# Designing a minibinder against MmsB

The binder covers a largely hydrophobic surface of strands, helices and loops on 2-hydroxy-3-oxopropionate reductase (MmsB) from Nitrososphaerota. The target sequence may represent just one domain of the enzyme.

Target sequence: MVKIGIIGTGMLGEAVCLHLLNSGYSVSVYNRTKSKTKNLEEKGADVAELPSVVAESSDLIITCVKDADAVKQVLFGQGGVVSGKHDDMTVADMSTINPNAAKEISKNFMTRE

Starting binder, 64 residues: MNKPGEIYLMIIILKLPKKSEIIEKLIKELIEIKVKFVLEKKGSSLSYEEIREMFYKNLKENMQ

In silico complex, binder last:
């Protein structure tokens, strides 16, 4: 059973979460503004306190935040995805950031412990 | 160089362990959701299929 984590519950992140819940997946969510997770919790998502908790509990981690700086923060910041990193996880970003920023972030993610 | 206001038709794979058909299926589902999102928000002159093809082209390049 694949466990899915979503970091960022804006319009797109919420749509993704609802789709996956409706498809029968187990979904954990994190959002900097915790009140934006309440609708999803009511629909069956587990609310995590940190991006690292999402990472620790998930096989597929989806980042869906507003810009490249937010992506960097949720990946590399305090309590970020890298702190919960494990060998079997897939990380996919849906945040609509420019390709050069995405390449830089991907390289930094691959090299960090 | 970054261009303000440009919409990027992509999902970026930051880490992918090899050999998961389930994860690959899910990534394709994520593409479908984002194609619909882009089409609804942008009111695009491109068709659903044209936007979808651009996502897959960009995904292949990212996974290189």

All structures and binding effects here are model predictions, not experimental findings. Each trial makes substitutions in the parent, the best binder so far, and is compared with it.

## The binder's helix and strand

Trial 1. What happens when L30E and K34E put two acids on the helix?

Result: The design is inferior by the score. Binder L30 rests on target I62 and M94, and E30 brings a charge among these and target V16 and L20, probably at a cost in desolvation. E34 also lacks the lysine's hydrogen bonds to target T96 and the M94 backbone.

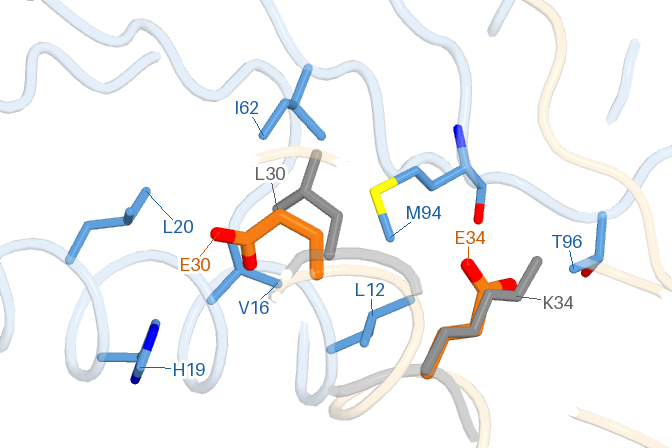
L30E and K34E near target L12, I62, M94 and T96, with old side chains gray, new ones orange and target residues blue. Here and below, any dashes link polar atoms that lie close in one sampled model; a bond that most other predictions lack is treated as absent in the text.

Trial 2. How do Y8L in the loop and I12F in the strand fare?

Result: The score finds them level with the parent, which stays. Binder position 8 keeps only T96 of the target's T96–P99 stretch, while F12 newly reaches target I97 and P99. Loss and gain may cancel.

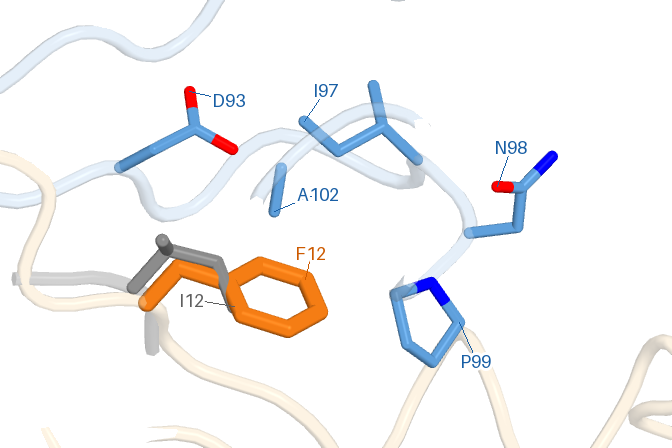
I12F with target D93, I97, P99 and A102.

Trial 3. What do K15T and P17N do at the strand's end?

Result: The score is about the same, and neither is kept. T15 gives up a hydrogen bond to the target D87 backbone but retains backbone pairing with target V91. N17 trades proline's packing for hydrogen bonds to the target H86 and M89 backbones, perhaps an even exchange.

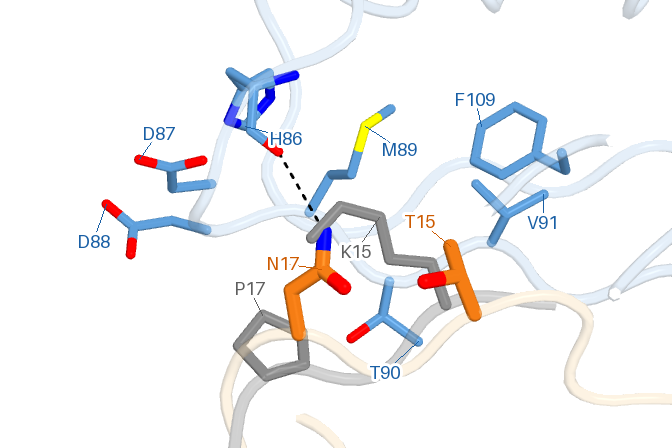
K15T and P17N with target H86, D87, M89 and V91.

Trial 4. How does the strand region respond to I11R, I12H and L14V?

Result: By the score, this variant is inferior. Binder positions 12 and 14 lose their backbone hydrogen bonds to target D93 and V91, and R11 leaves target M94. Weaker strand pairing is a plausible cause, though no single substitution can be blamed.

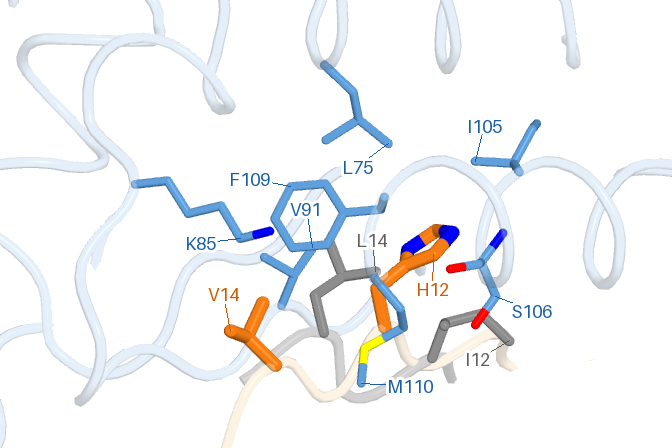
L14V and I12H near target V91, I105 and F109, with the old binder laid onto the new pose.

Trial 5. What follows from I22R, L26F and I33V along the helix?

Result: The score judges the trio inferior. R22 and V33 keep their target partners, while F26 exchanges target V2 for L20. The ring may fit less well than leucine, but the contacts give no clear explanation.

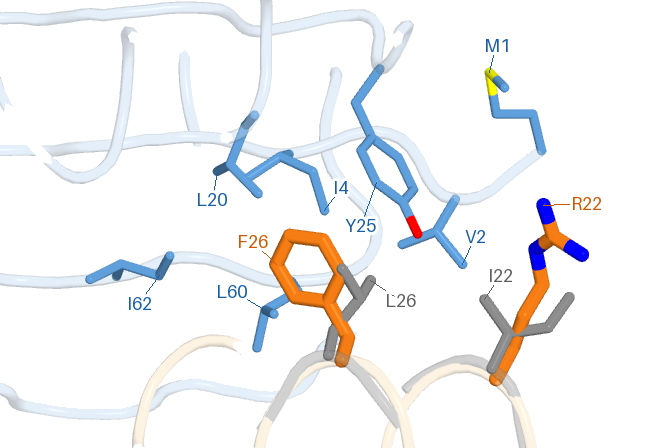
L26F and I22R with target V2, I4, L20, Y25 and L60.

Trial 6. Where do I12N and K15Y in the strand leave the design?

Result: It is superior by the score and becomes the parent. N12 keeps its backbone pairing with target D93 and adds another hydrogen bond to that residue. Y15 gives up lysine's bond to the target D87 backbone but extends its packing to target K85 and M110, alongside M89, V91 and F109. A broad ring plausibly suits this methionine-rich patch, although either substitution could account for the gain.

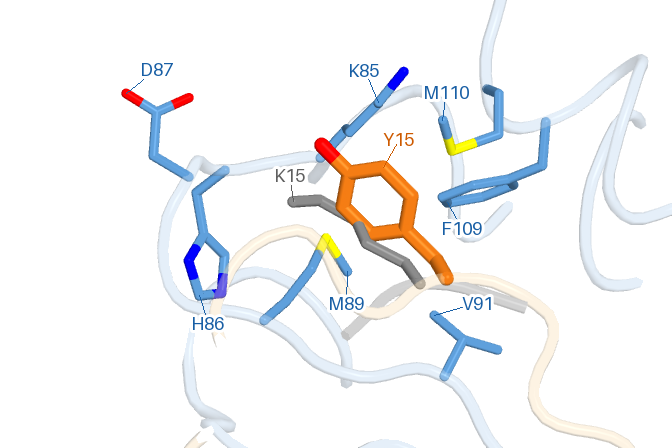
K15Y with target K85, M89, V91, F109 and M110.

Trial 7. What is the effect of E6S in the loop with L14F in the strand?

Result: The score hardly moves, so the parent stands. Binder position 6 has no lasting target contact either way. F14 keeps leucine's contacts and reaches target V71 and L75, so the pocket seems to accept a ring without rewarding it.

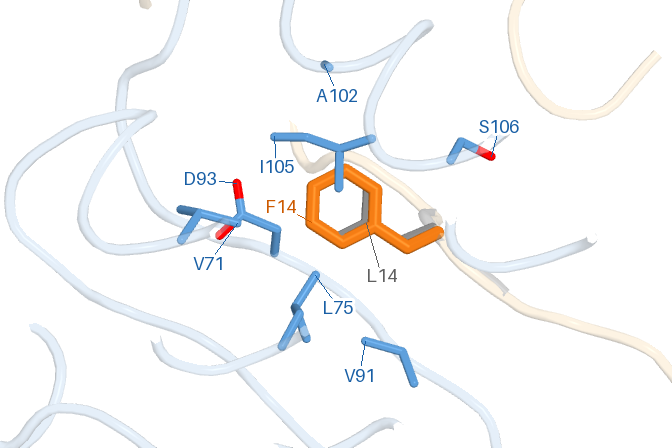
L14F with target V71, L75, V91 and I105.

## The helix face and the loops

Trial 8. How do I22E, E29M and F37Y on the helix compare?

Result: They are superior by the score, and all three carry forward. M29 replaces a hydrogen bond to target H19 with packing, E22 still touches target V2, and Y37 keeps target L12 but loses M11. Binder I23 also gains V2. Methionine may suit the histidine's ring face, but these modest shifts do not identify the cause.

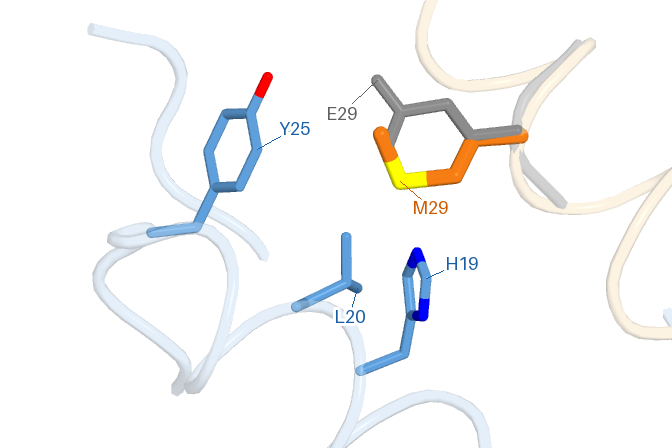
E29M with target H19, L20 and Y25.

Trial 9. What comes of M10G and L16M on either side of the strand?

Result: The score shows a tie, leaving the parent in place. M16 lies against target T90 as leucine does. G10 loses target P99 and binder Y8 loses most of its contacts, but binder L9 takes up P99, perhaps compensating.

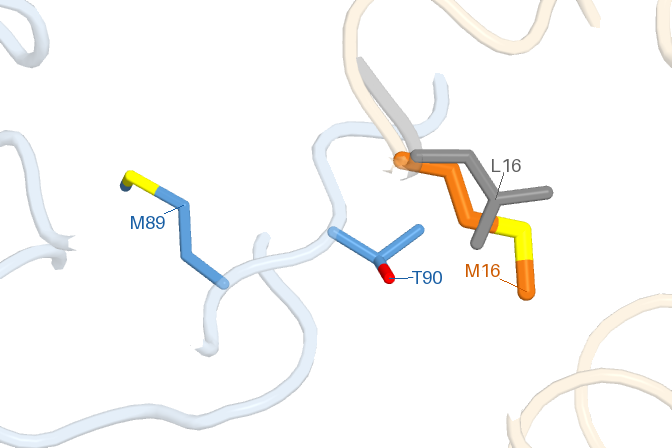
L16M with target M89 and T90.

Trial 10. How does the binder take Y8Q, L14H and M29F?

Result: The combination is inferior by the score. Q8 and H14 gain hydrogen bonds to the target's I97 backbone and S106, respectively, and F29 adds target L20. However, binder N12 loses its extra bond to target D93, and polar histidine may be costly beside target V91 and I105.

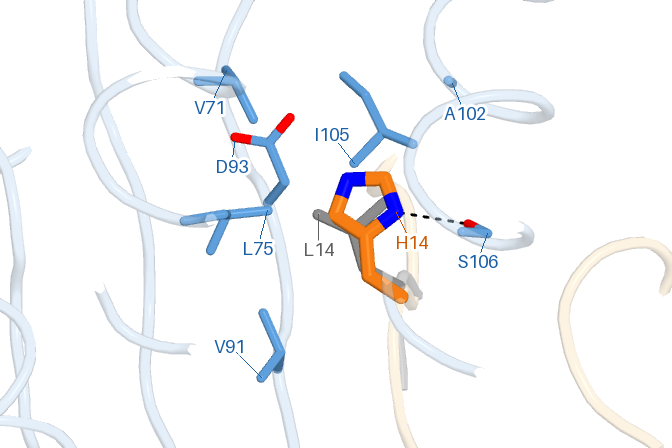
L14H with target V91, D93, I105 and S106.

Trial 11. What about I11Q in the loop and E22D on the helix?

Result: The score rates this pair far inferior. Q11 only grazes target M94, where isoleucine packs, and the shorter D22 scarcely reaches target V2. Binder N12 again loses its extra bond. The interface may be loosening at two separate sites.

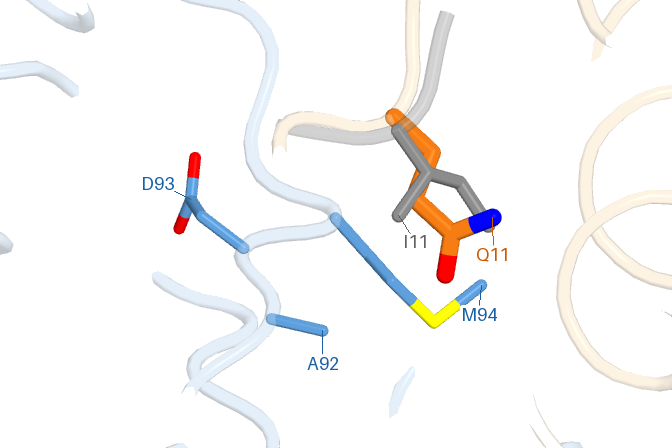
I11Q with target A92, D93 and M94.

Trial 12. What do the charged residues of L14E, E22K and Y37K bring?

Result: The design is inferior by a wide margin in the score. E14 puts a negative charge in a mostly nonpolar pocket close to target D93, so burial and repulsion are likely penalties. K37 loses the ring's packing on target L12, while K22 still meets target V2.

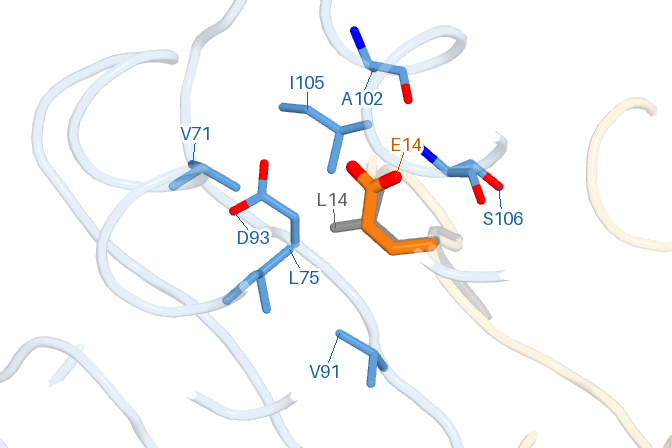
L14E with target V91, D93, I105 and S106.

Trial 13. How do the loop substitutions N2W, E6H and P17F turn out?

Result: By the score they are inferior. W2 forfeits asparagine's hydrogen bond to the target T96 backbone, and H6 finds no stable partner. F17 gains packing on target D87, which apparently cannot offset the lost bond or the loss of proline's rigidity.

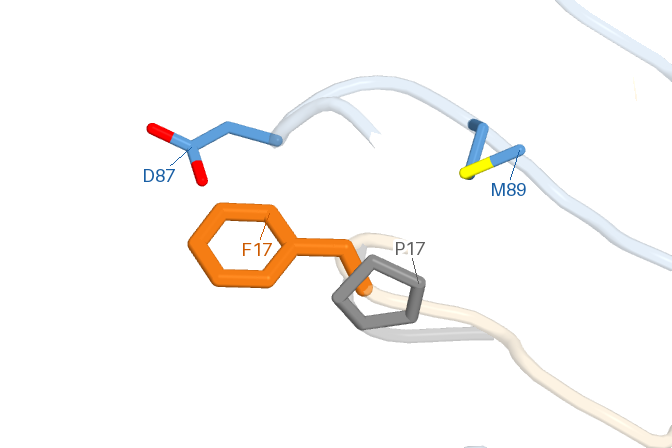
P17F with target D87 and M89.

## Packing beside the target's sheet

Trial 14. What happens with I11Y in the loop and E22L and L26A on the helix?

Result: The variant is far inferior by the score. Binder L26 fills the space among target V2, I4, Y25 and L60, and alanine probably leaves a gap there. Y11 and L22 retain their partners, but binder Y8 and M10 lose target P99, and N12 loses its extra bond.

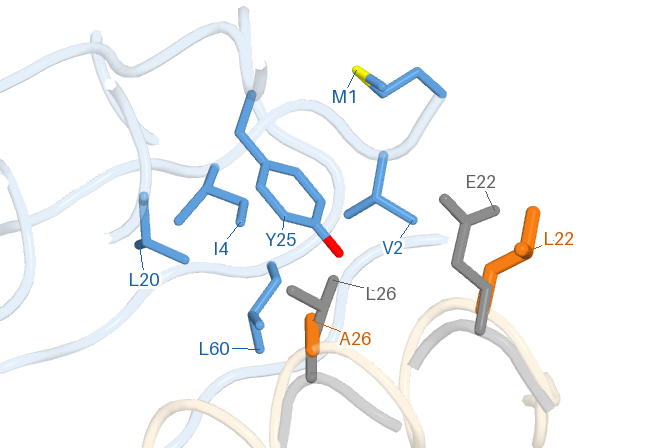
L26A and E22L with target V2, I4, Y25 and L60.

Trial 15. How do Y8P in the loop and K34L on the helix perform?

Result: This pair is inferior by the score. P8 largely withdraws from the target's T96–P99 loop, although binder I7 moves in. L34 still contacts target L12 and M94, but its side chain cannot donate lysine's hydrogen bond to the M94 backbone.

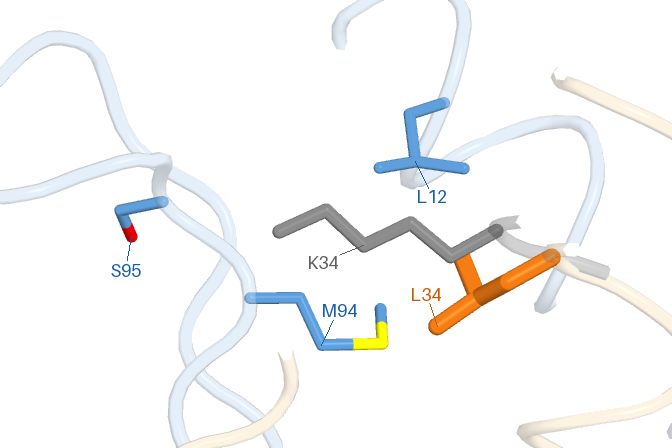
K34L with target L12, M94 and S95.

Trial 16. What if K34L is paired with L14I?

Result: The score places it as inferior to the parent. I14 keeps its strand pairing but loses target A102 and picks up F109, while binder I11 leaves target M94. As in trial 15, the hydrogen bond from binder position 34 and N12's extra bond both disappear. This points toward a role for lysine without isolating it.

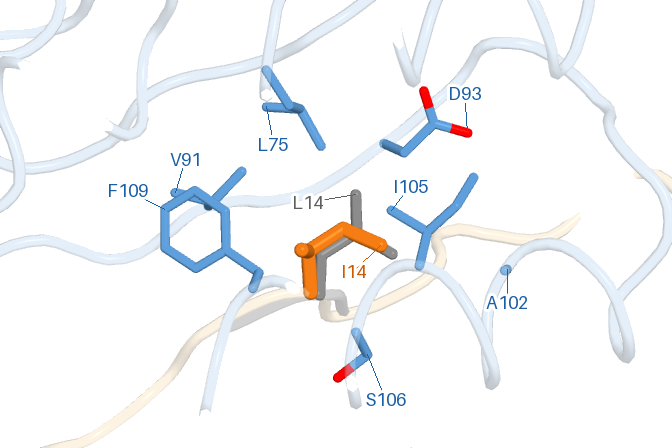
L14I with target V91, A102, I105 and F109.

Trial 17. What do Y15W in the strand and L26R and L30M on the helix produce?

Result: The design is greatly inferior by the score. No reliable bound arrangement is predicted, so new contacts cannot be read. Arginine in the nonpolar site of binder L26 is a reasonable suspect, but the other substitutions may contribute.

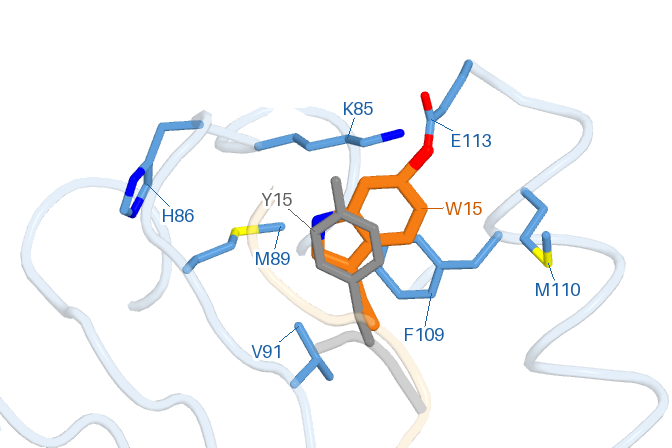
Y15W with target K85, M89, F109 and M110.

## What this target wants

The best design comes from trial 8 and carries I12N, K15Y, I22E, E29M and F37Y. It is far superior to the start by the score, and its interface is predicted with confidence.

Final binder: MNKPGEIYLMINILYLPKKSEEIEKLIKMLIEIKVKYVLEKKGSSLSYEEIREMFYKNLKENMQ

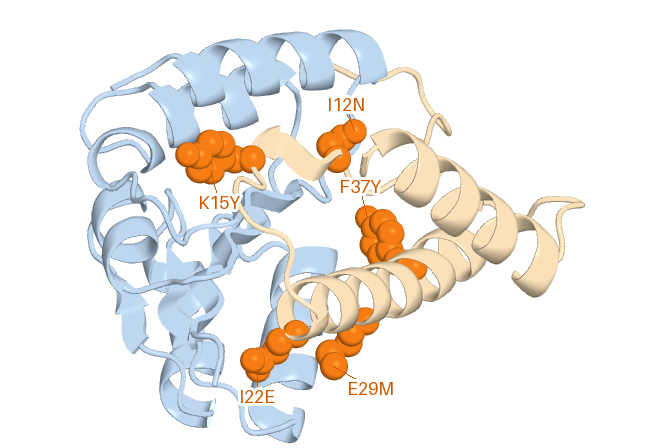
The whole final complex, with the target pale blue, the binder pale orange and side chains that differ from the start as orange spheres.

The predictions favor a binder strand that pairs with target V91 and D93. Along it, they favor N12 for its extra bond to D93, leucine or phenylalanine at 14, and Y15 over the patch around target F109. Just before the strand, binder I11 supplies hydrophobic packing on target M94.

On the binder's helix, they favor L26 against target I4, Y25 and L60, L30 against target I62 and M94, and K34 for both packing and hydrogen bonding. The combination of E22, M29 and Y37 is also preferred, while binder positions 6, 10 and 16 tolerate the changes seen in the tied designs.

The predictions disfavor charge at binder positions 14, 26 and 30, a tiny side chain at 26, replacing I11 or K34, and disrupting the strand pairing. Because the substitutions come in groups, these preferences are inferences, and extra contacts alone do not ensure stronger predicted binding.